# Self-Study: Binder Edits Against Molybdenum Cofactor Guanylyltransferase

The target is molybdenum cofactor guanylyltransferase from Actinomycetes; the sequence shown may be one domain of it.

Target sequence: MDAATYDAIVLTGGRGSRLGGADKAALTVGGLTLLERVLRAVSEAGRVLTVGPQVSGGPVAAVANGLAQSDADVVVVLACDLPFLTGTTVRRLVSAVGETDGAVLVDAGRRRQYLAAVYTRAALLDAVHRLPRTEGASMHDLVEGLRLTEVRSQSEEAADCDTWADVARARALLEER

Starting binder, the first working design: MEEITIDGKPGYRLRDEEGKELTVLLNPDGSITIDSERPMYKFREKLPKDYKLFLRKIRELLQ

Predicted complex (target, then binder):
């Protein structure tokens, strides 16, 4: 049923500026670090490229870094601050690619989550090569020419941990009593 | 769990009873590469203590 057909690029970079500089990937929510939760979500990946803050230039540069080390046809791209995202979420995204260039999770506000998404490797490579530079580019600029299927989030799947209030809420929802 | 070095990259390896491997290597730029010869949840199910230690080592490599 679940053959490993994708690689994953997990972005752990970014300052936790709204978290007082804390290392987001190491934060514990419901007994697991955010990094561990994302790794569980991509348990079926053949290769996981974890790109941290020491690779500078922003999210597009980090994606390009990880993409260069992948040889899978399909690449899952995830920020690490998505504690509610699960392996089922990832399977839904992968299945939704079909004949398009990828699939992207859409939150309750109908915003596309380009770092909760799946892309074909070929389309993403072409997109990277069409950018004048990866440093400082936005994910929106990277993917704007791609044909992406939208996948509506179920419940809290797309909720991130960006502030201490977010962390407290995630802990309350995911902790066992 | 085995501590390894491949092409100058330090890391760790788990091997299950069928010889399938789960590895992590630290790249010179500070990123890490995890390679899994089967779904990672199978290592978690079959080698739970070693898998837990493997995750701790990943966190240490990322510091």
């Amino acid at each position: 049923m679940d053959a490993a057909t994708y690689d994953a690029i997990v972005l752990t970079g970014g300052r936790g500026s709204r978290l007082g500089g804390a290392d987001k990937a190491a934060l514990t929510v419901g007994g697991l670090t955010l990094l561990e939760r994302v790794l569980r979500a991509v348990s079926e990946a053949g290769r996981v490229l974890t790109v941290g803050p020491q690779v500078s230039g922003g999210p597009v540069a980090a994606v390009a870094n990880g993409l260069a080390q992948s040889d899978a046809d399909v690449v899952v791209v995830l920020a690490c601050d998505l504690p509610f995202l699960t392996g089922t979420t990832v399977r839904r995204l992968v299945s939704a690619v079909g004949e398009t260039d990828g699939a992207v999770l859409v939150d309750a506000g109908r915003r596309r989550q380009y770092l909760a998404a799946v892309y074909t490797r070929a389309a993403l490579l072409d997109a990277v090569h069409r950018l004048p530079r990866t440093e400082g580019a936005s994910m929106h600029d990277l993917v704007e020419g791609l044909r992406l299927t939208e996948v509506r989030s179920q419940s809290e799947e797309a909720a991130d941990c960006d502030t201490w209030a977010d962390v407290a809420r995630a802990r309350a929802l995911l902790e066992e009593r | 769990m085995e501590e390894i070095t491949i092409d100058g990259k330090p890391g760790y390896r788990l091997r299950d009873e069928e010889g399938k491997e789960l590895t992590v290597l630290l790249n010179p730029d500070g990123s890490i590469t995890i390679d899994s010869e089967r779904p990672m949840y199978k290592f978690r199910e079959k080698l739970p203590k070693d898998y837990k230690l493997f995750l701790r080592k990943i966190r240490e490599l990322l510091q």

Every structure and every outcome below is computed, with binding effects judged from predicted complexes and nothing measured at the bench.

## Variant 1: M40->V

M40 opens the binder's first helix. Its backbone hydrogen-bonds to the backbone of target S43, and its side chain rests against the same residue. V is also nonpolar, but shorter and branched. Does the edit keep the interface?

Prediction: The modelled interface deteriorates severely, and the working design stays as it was. The model no longer settles on a trustworthy pose, so there are no new contacts to read. One inference is that the shorter side chain fills this spot less well than M.

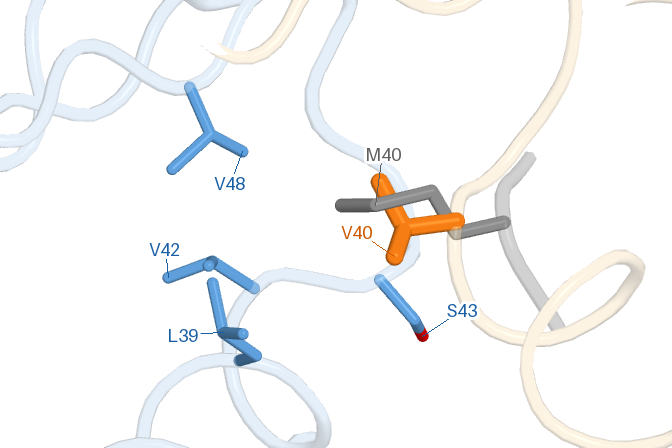
Close-up of M40->V, with the old side chain in gray, the new one in orange and target residues L39, V42, S43 and V48 in blue. Dashes in these pictures mark polar contacts in a single prediction; the text goes by what most predictions agree on, which may be fewer bonds.

## Variant 2: M40->E

The same position, still M40 and still against target S43, now receives E. This side chain is long like M but carries a negative charge. Is length enough?

Prediction: Predicted affinity falls steeply, and the edit is not kept. Again no reliable placement of the binder emerges. The likely problem is charge where the working design has a nonpolar side chain.

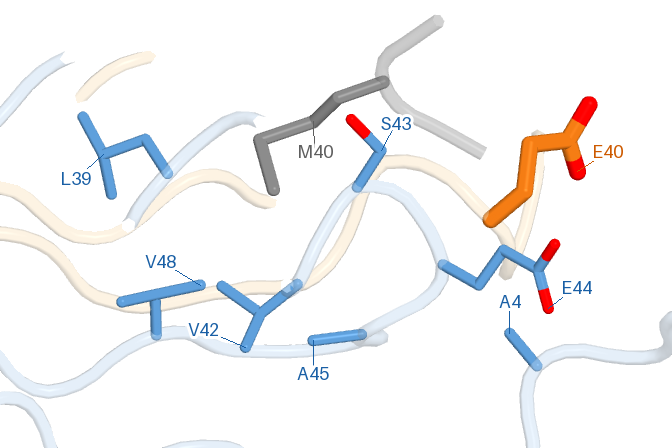
Close-up of M40->E laid onto the earlier design's pose, with target residues L39, V42, S43, E44 and others nearby.

## Variant 3: N27->E/D35->Y

Two strand residues change together. N27 makes only marginal contact with target Q69. D35 forms a salt bridge with target R47, pairing a negative charge with a positive one. Can an added acid at 27 and an aromatic ring at 35 stand in for them?

Prediction: This variant is much less likely to bind, by the model, so the working design is unchanged. Neither new residue can be assigned a dependable contact. Y cannot supply the negative charge that D offers R47, which may contribute, but the two edits are not separated here.

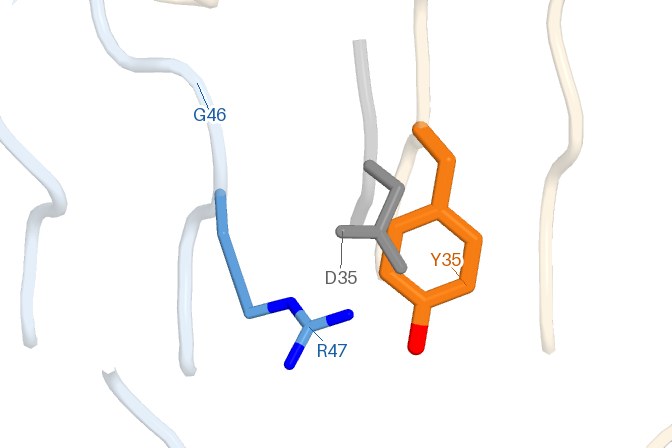
Close-up of D35->Y laid onto the earlier design's pose, with target residues G46 and R47.

## Variant 4: L55->M/R59->L

Both positions lie on the binder's second helix. L55 sits against target E36, and R59 lies against target T33. The edits exchange one nonpolar side chain for another at 55 and replace a positive charge with a nonpolar side chain at 59. Does the helix gain or lose?

Prediction: The modelled interface improves, and this variant becomes the working design, with M55 and L59. M55 keeps its contact with target E36 and adds L39; L59 keeps target T33 and adds A26 and L35. A plausible reason is that nonpolar side chains suit the nonpolar residues now touched, though this pair alone cannot say which edit matters more.

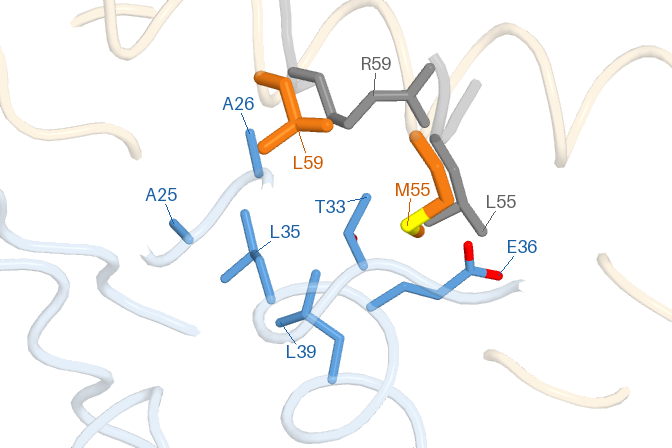
Close-up of R59->L and L55->M, with target residues A25, A26, T33, L35, E36 and L39.

## Variant 5: L59->R

L59 now touches target A26, T33 and L35. This edit restores R at 59 while leaving M55 in place. R could meet the negative charge of target E36. Would that be a fair exchange?

Prediction: The edit is expected to hurt badly, and L59 stays. The salt bridge with target E36 does form, contact with T33 survives, and binder P39 comes to rest against target E44. Contact with A26 and L35 is lost, however. The inference is that nonpolar contact at 59 is worth more here than the added charge pairing.

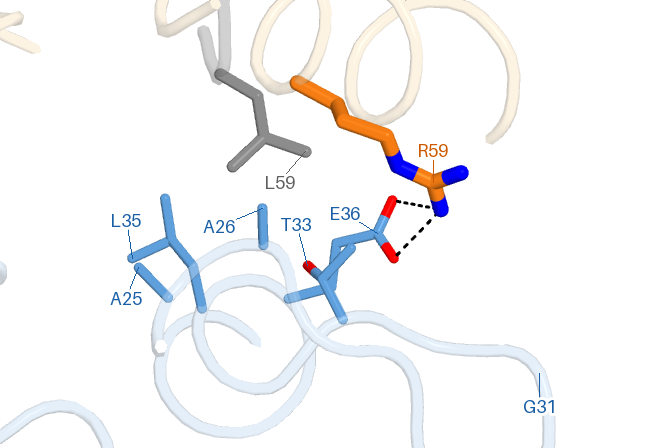
Close-up of L59->R, with target residues A25, A26, G31, T33, L35 and E36.

## Variant 6: I34->V

I34 sits in the binder's fourth strand. Its side chain lies against target L39 and V48, while its backbone hydrogen-bonds to the backbone of V48. V is very similar, only slightly smaller. Is so mild an edit tolerated?

Prediction: Predicted affinity drops by a wide margin, and I34 is retained. The model offers no pose firm enough to interpret. Lost nonpolar bulk is a possible cause, but the size of the effect is surprising for so small a change.

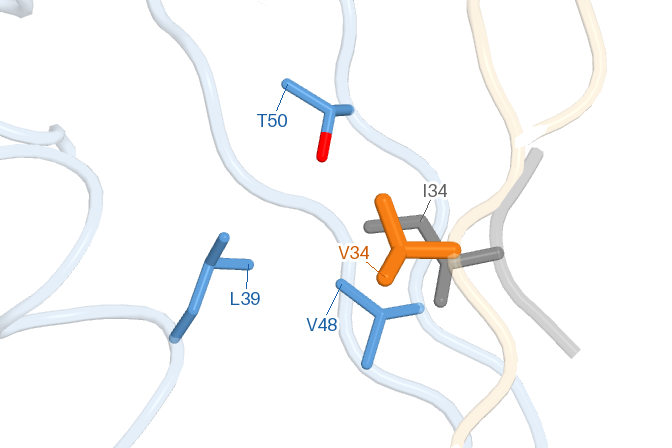
Close-up of I34->V, with target residues L39, V48 and T50.

## Variant 7: M40->K

M40 still meets target S43 through both backbone and side chain. K is long and flexible, as M is, but ends in a positive charge. Does reversing the sign of the charge tried earlier change the answer?

Prediction: By the model, binding becomes far less likely, and the working design carries on with M40. No convincing arrangement of the two chains is found. Since both a negative and a positive charge fare poorly here, charge itself looks like the likelier problem than its sign.

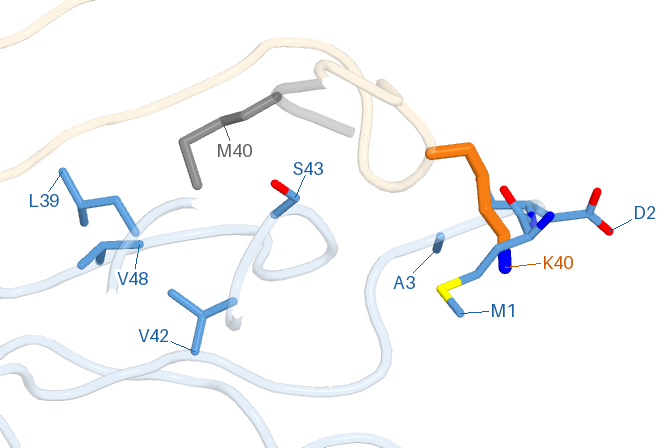
Close-up of M40->K laid onto the earlier design's pose, with target residues D2, L39, V42, S43, V48 and others nearby.

## Variant 8: S36->G

S36 ends the contacting stretch of the fourth strand, where its backbone hydrogen-bonds to the backbone of target G46. G has a backbone too, but no side chain. Does the bond survive?

Prediction: The edit is expected to do great harm, and S36 remains. G36 only grazes target G46, and the backbone bond is gone. Binder R44 also loses contact with target R40, and L59 with target T33. G's greater flexibility may make the strand harder to hold in place.

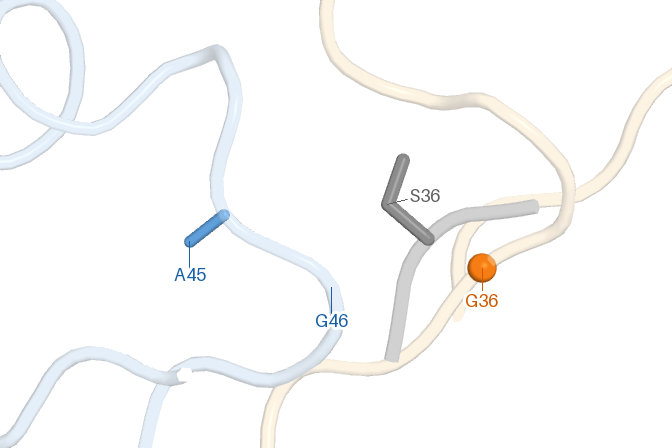
Close-up of S36->G, with target residues A45 and G46.

## Variant 9: I34->K/L59->Y

I34 covers target L39 and V48 and bonds to V48 through its backbone. L59 touches target A26, T33 and L35. The variant puts a positive charge at the first position and a bulky aromatic ring at the second. Can the interface absorb both?

Prediction: The modelled interface worsens drastically, so neither edit is adopted. The predicted complex is too uncertain to give contacts for K34 or Y59. A charge facing nonpolar L39 and V48 is a reasonable suspect, but the pair leaves the share of each edit open.

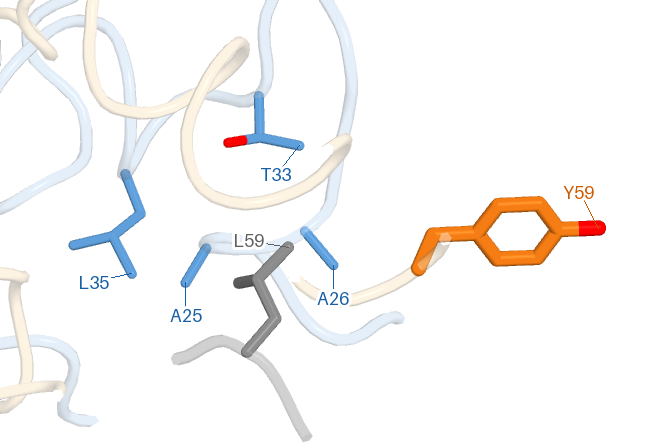
Close-up of L59->Y laid onto the earlier design's pose, with target residues A25, A26, T33 and L35.

## Variant 10: S36->R/L59->A

S36 contributes its backbone bond to target G46, and L59 its nonpolar contacts with A26, T33 and L35. Here a small polar residue becomes large and charged, while a large nonpolar one becomes small. What follows?

Prediction: Predicted affinity falls heavily, and the working design stands. The model cannot place this variant with any assurance. A has less nonpolar surface to offer than L, and R is far bulkier than S; either could be at fault.

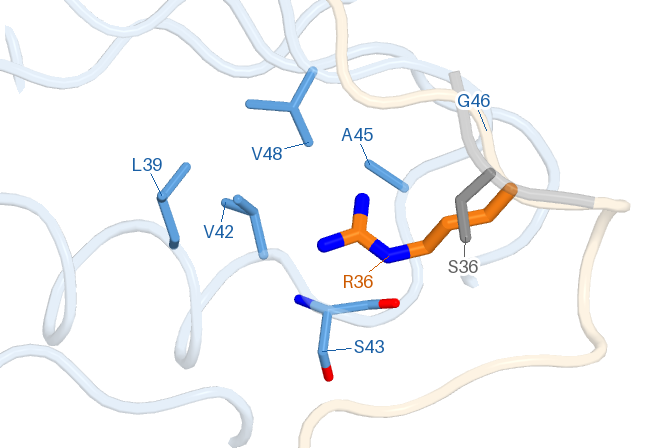
Close-up of S36->R, with target residues L39, V42, S43, A45, G46 and V48.

## Variant 11: D29->E/I34->L

D29, in a loop, hydrogen-bonds to target N65 and rests against V55. I34 holds target L39 and V48. Both edits are conservative: E keeps the negative charge, and L keeps the nonpolar character. Is similarity enough this time?

Prediction: It is not, by the model: binding is much less likely, and neither edit is carried forward. L34 keeps all of I34's contacts, and E29 keeps N65 but loses V55. Binder S31 gains hydrogen bonds to target N65 and Q69, while the S36 backbone bond to G46, the Y41 contact with S43 and the L59 contact with T33 disappear. Those losses fit the decline, but which edit causes them is unresolved.

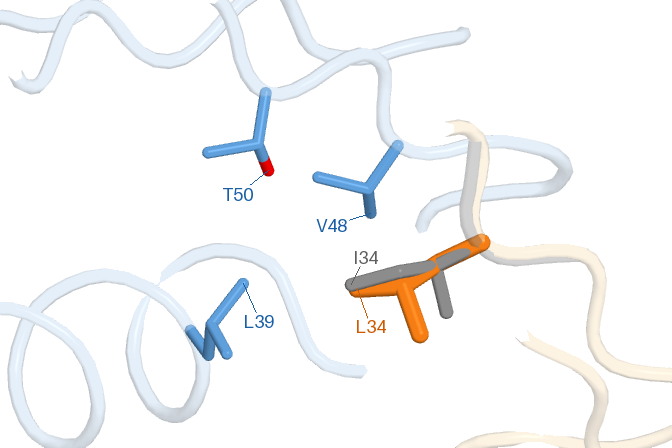
Close-up of I34->L, with target residues L39, V48 and T50.

## Variant 12: L62->S

L62 lies near the end of the second helix, with its nonpolar side chain against target T50. S is smaller and polar. Does giving up that contact cost the binder?

Prediction: The edit is expected to help, and the working design now carries S62 alongside M55 and L59. S62 itself has no lasting contact with the target. Binder I58 gains target L39, yet I32 loses its side-chain contact with T50, T33 its hydrogen bond to Q69, and L59 its contact with target T33. With more contacts lost than gained, the list does not explain the improvement.

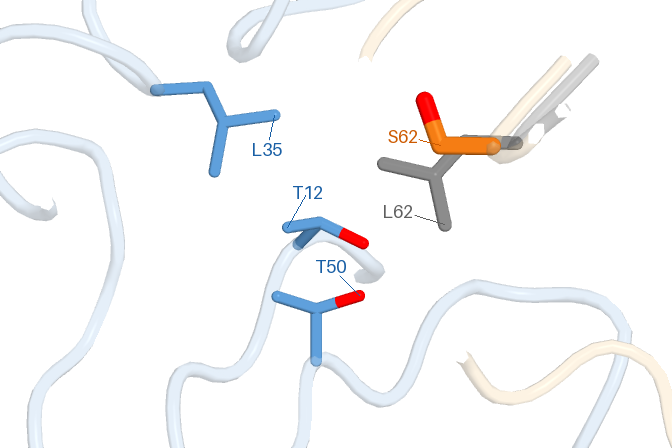
Close-up of L62->S, with target residues T12, L35 and T50.

## Variant 13: D35->N/P39->F

D35 keeps its salt bridge with target R47, and P39, in a loop, sits against target E44. N resembles D in size but is neutral; F is large and aromatic. Can the binder hold its position?

Prediction: The modelled interface deteriorates greatly, and both edits are dropped. The binder shifts on the target. N35 is left with slight contact to G46 and R47, F39 has no stable partner, and the backbone bonds from S36 to G46 and from M40 to S43 are lost, as is Y41's contact with S43. Neutral N cannot form D's salt bridge, a likely part of the loss, though F39 may share the blame.

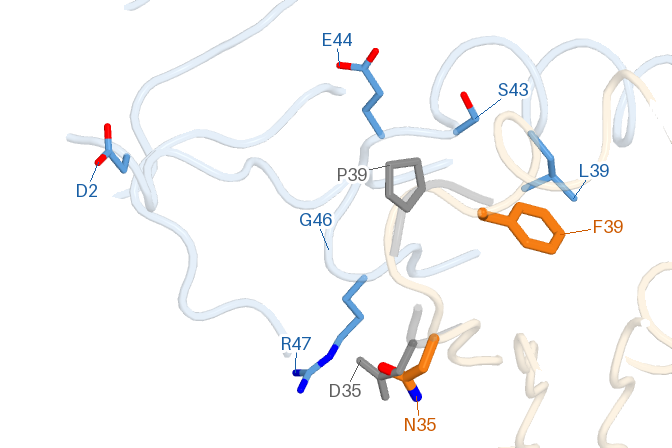
Close-up of P39->F and D35->N, with target residues D2, L39, S43, E44, G46 and R47.

## Variant 14: S36->Q/R44->K

S36 bonds through its backbone to target G46. R44, on the first helix, rests against target R40 despite their like charges. Q offers a longer polar side chain, and K keeps the positive charge. Do new polar contacts pay off?

Prediction: Predicted affinity declines sharply, and the working design is kept. Q36 retains the backbone bond to G46 and adds a side-chain hydrogen bond to the backbone of A45. K44 moves to target S43, L59 gains L35, and I58 loses L39. These contacts do not account for so large a drop.

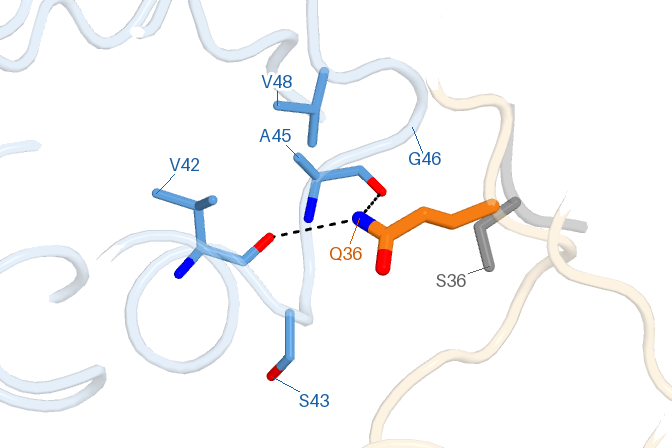
Close-up of S36->Q, with target residues V42, S43, A45, G46 and V48.

## Variant 15: I34->T/M40->P

I34 covers target L39 and V48, and M40 meets S43. T is branched like I but smaller and more polar; P is compact and rigid. Can both anchor points change at once?

Prediction: The variant is expected to fare far worse, so I34 and M40 stay. No placement can be relied on. P cannot donate a backbone hydrogen bond, and T offers less nonpolar surface than I, but their effects cannot be told apart.

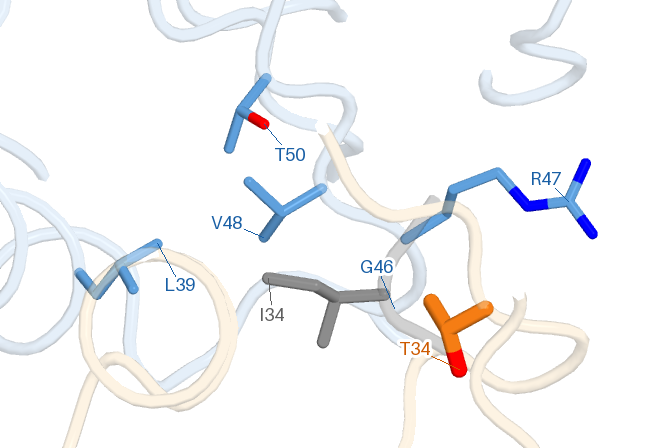
Close-up of I34->T laid onto the earlier design's pose, with target residues L39, G46, R47, V48 and T50.

## Variant 16: I34->Q/I58->L

I34 is again the strand residue against target L39 and V48, while I58, on the second helix, also touches L39. Q is polar; L is a nonpolar near-match for I. Does the shared contact with L39 hold?

Prediction: By the model, binding is much less likely, and the edits are rejected. The complex is not predicted firmly enough to list new contacts. Polar Q suits nonpolar L39 and V48 poorly, which may explain part of the fall; I58->L is not tested alone.

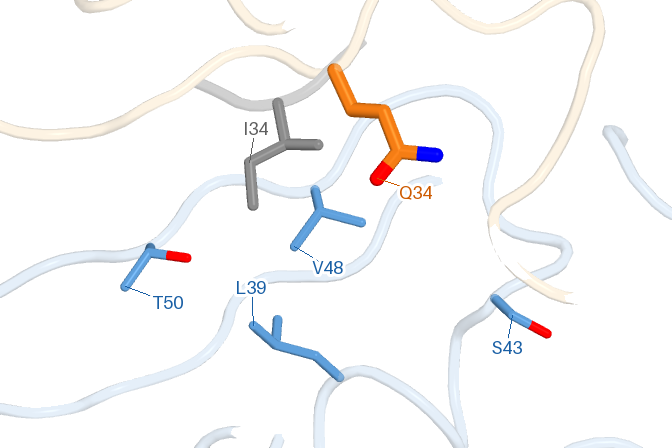
Close-up of I34->Q, with target residues L39, S43, V48 and T50.

## The Final Design

The best design overall is the one reached with L62->S. It differs from the start by L55->M, R59->L and L62->S, and its modelled interface is far better than the starting one.

Final sequence: MEEITIDGKPGYRLRDEEGKELTVLLNPDGSITIDSERPMYKFREKLPKDYKLFMRKILELSQ

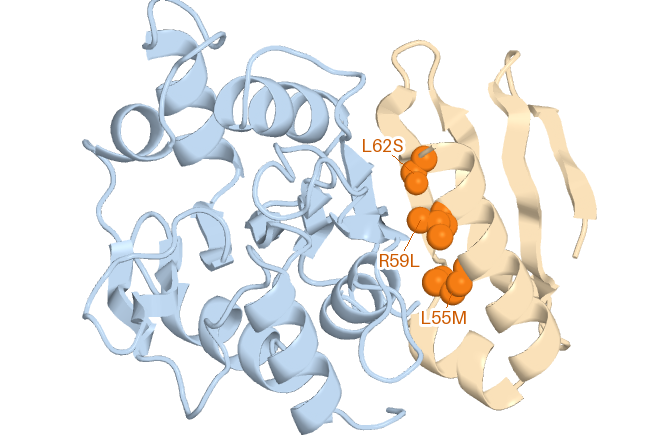
The whole final complex, with the target pale blue, the binder pale orange and the side chains that differ from the start as orange spheres.

## What This Target Wants From a Binder

The predictions favor a binder strand that runs along target residues 46 to 50. In the final model, I32, I34 and S36 bond through their backbones to T50, V48 and G46. At 34, keep I: V alone is predicted to do great harm, and L, T, K and Q all appear in variants that fare badly, though each comes with a second edit. At 36, keep S. G fails alone; R and Q fail in pairs.

At 35, the predictions favor a negative charge facing target R47. Both variants without it, Y and N, do much worse, but each carries another edit.

At 40, where the first helix meets target S43, M is the side chain to keep. V, E and K each fail alone, which suggests that the position needs both length and nonpolar character; P fails in a pair.

On the second helix, L at 59 suits the nonpolar surface around target A26. Returning to R costs a great deal even with a salt bridge to E36, while Y and A are tried only in losing pairs. M at 55 belongs to an improving pair, so its own value is unproven. At 62, S is predicted to be better than L, for reasons the contacts do not show.

Above all, avoid charge at 40, be wary of even mild edits at 34, and do not assume that an extra polar contact, or a preserved one, means better predicted binding.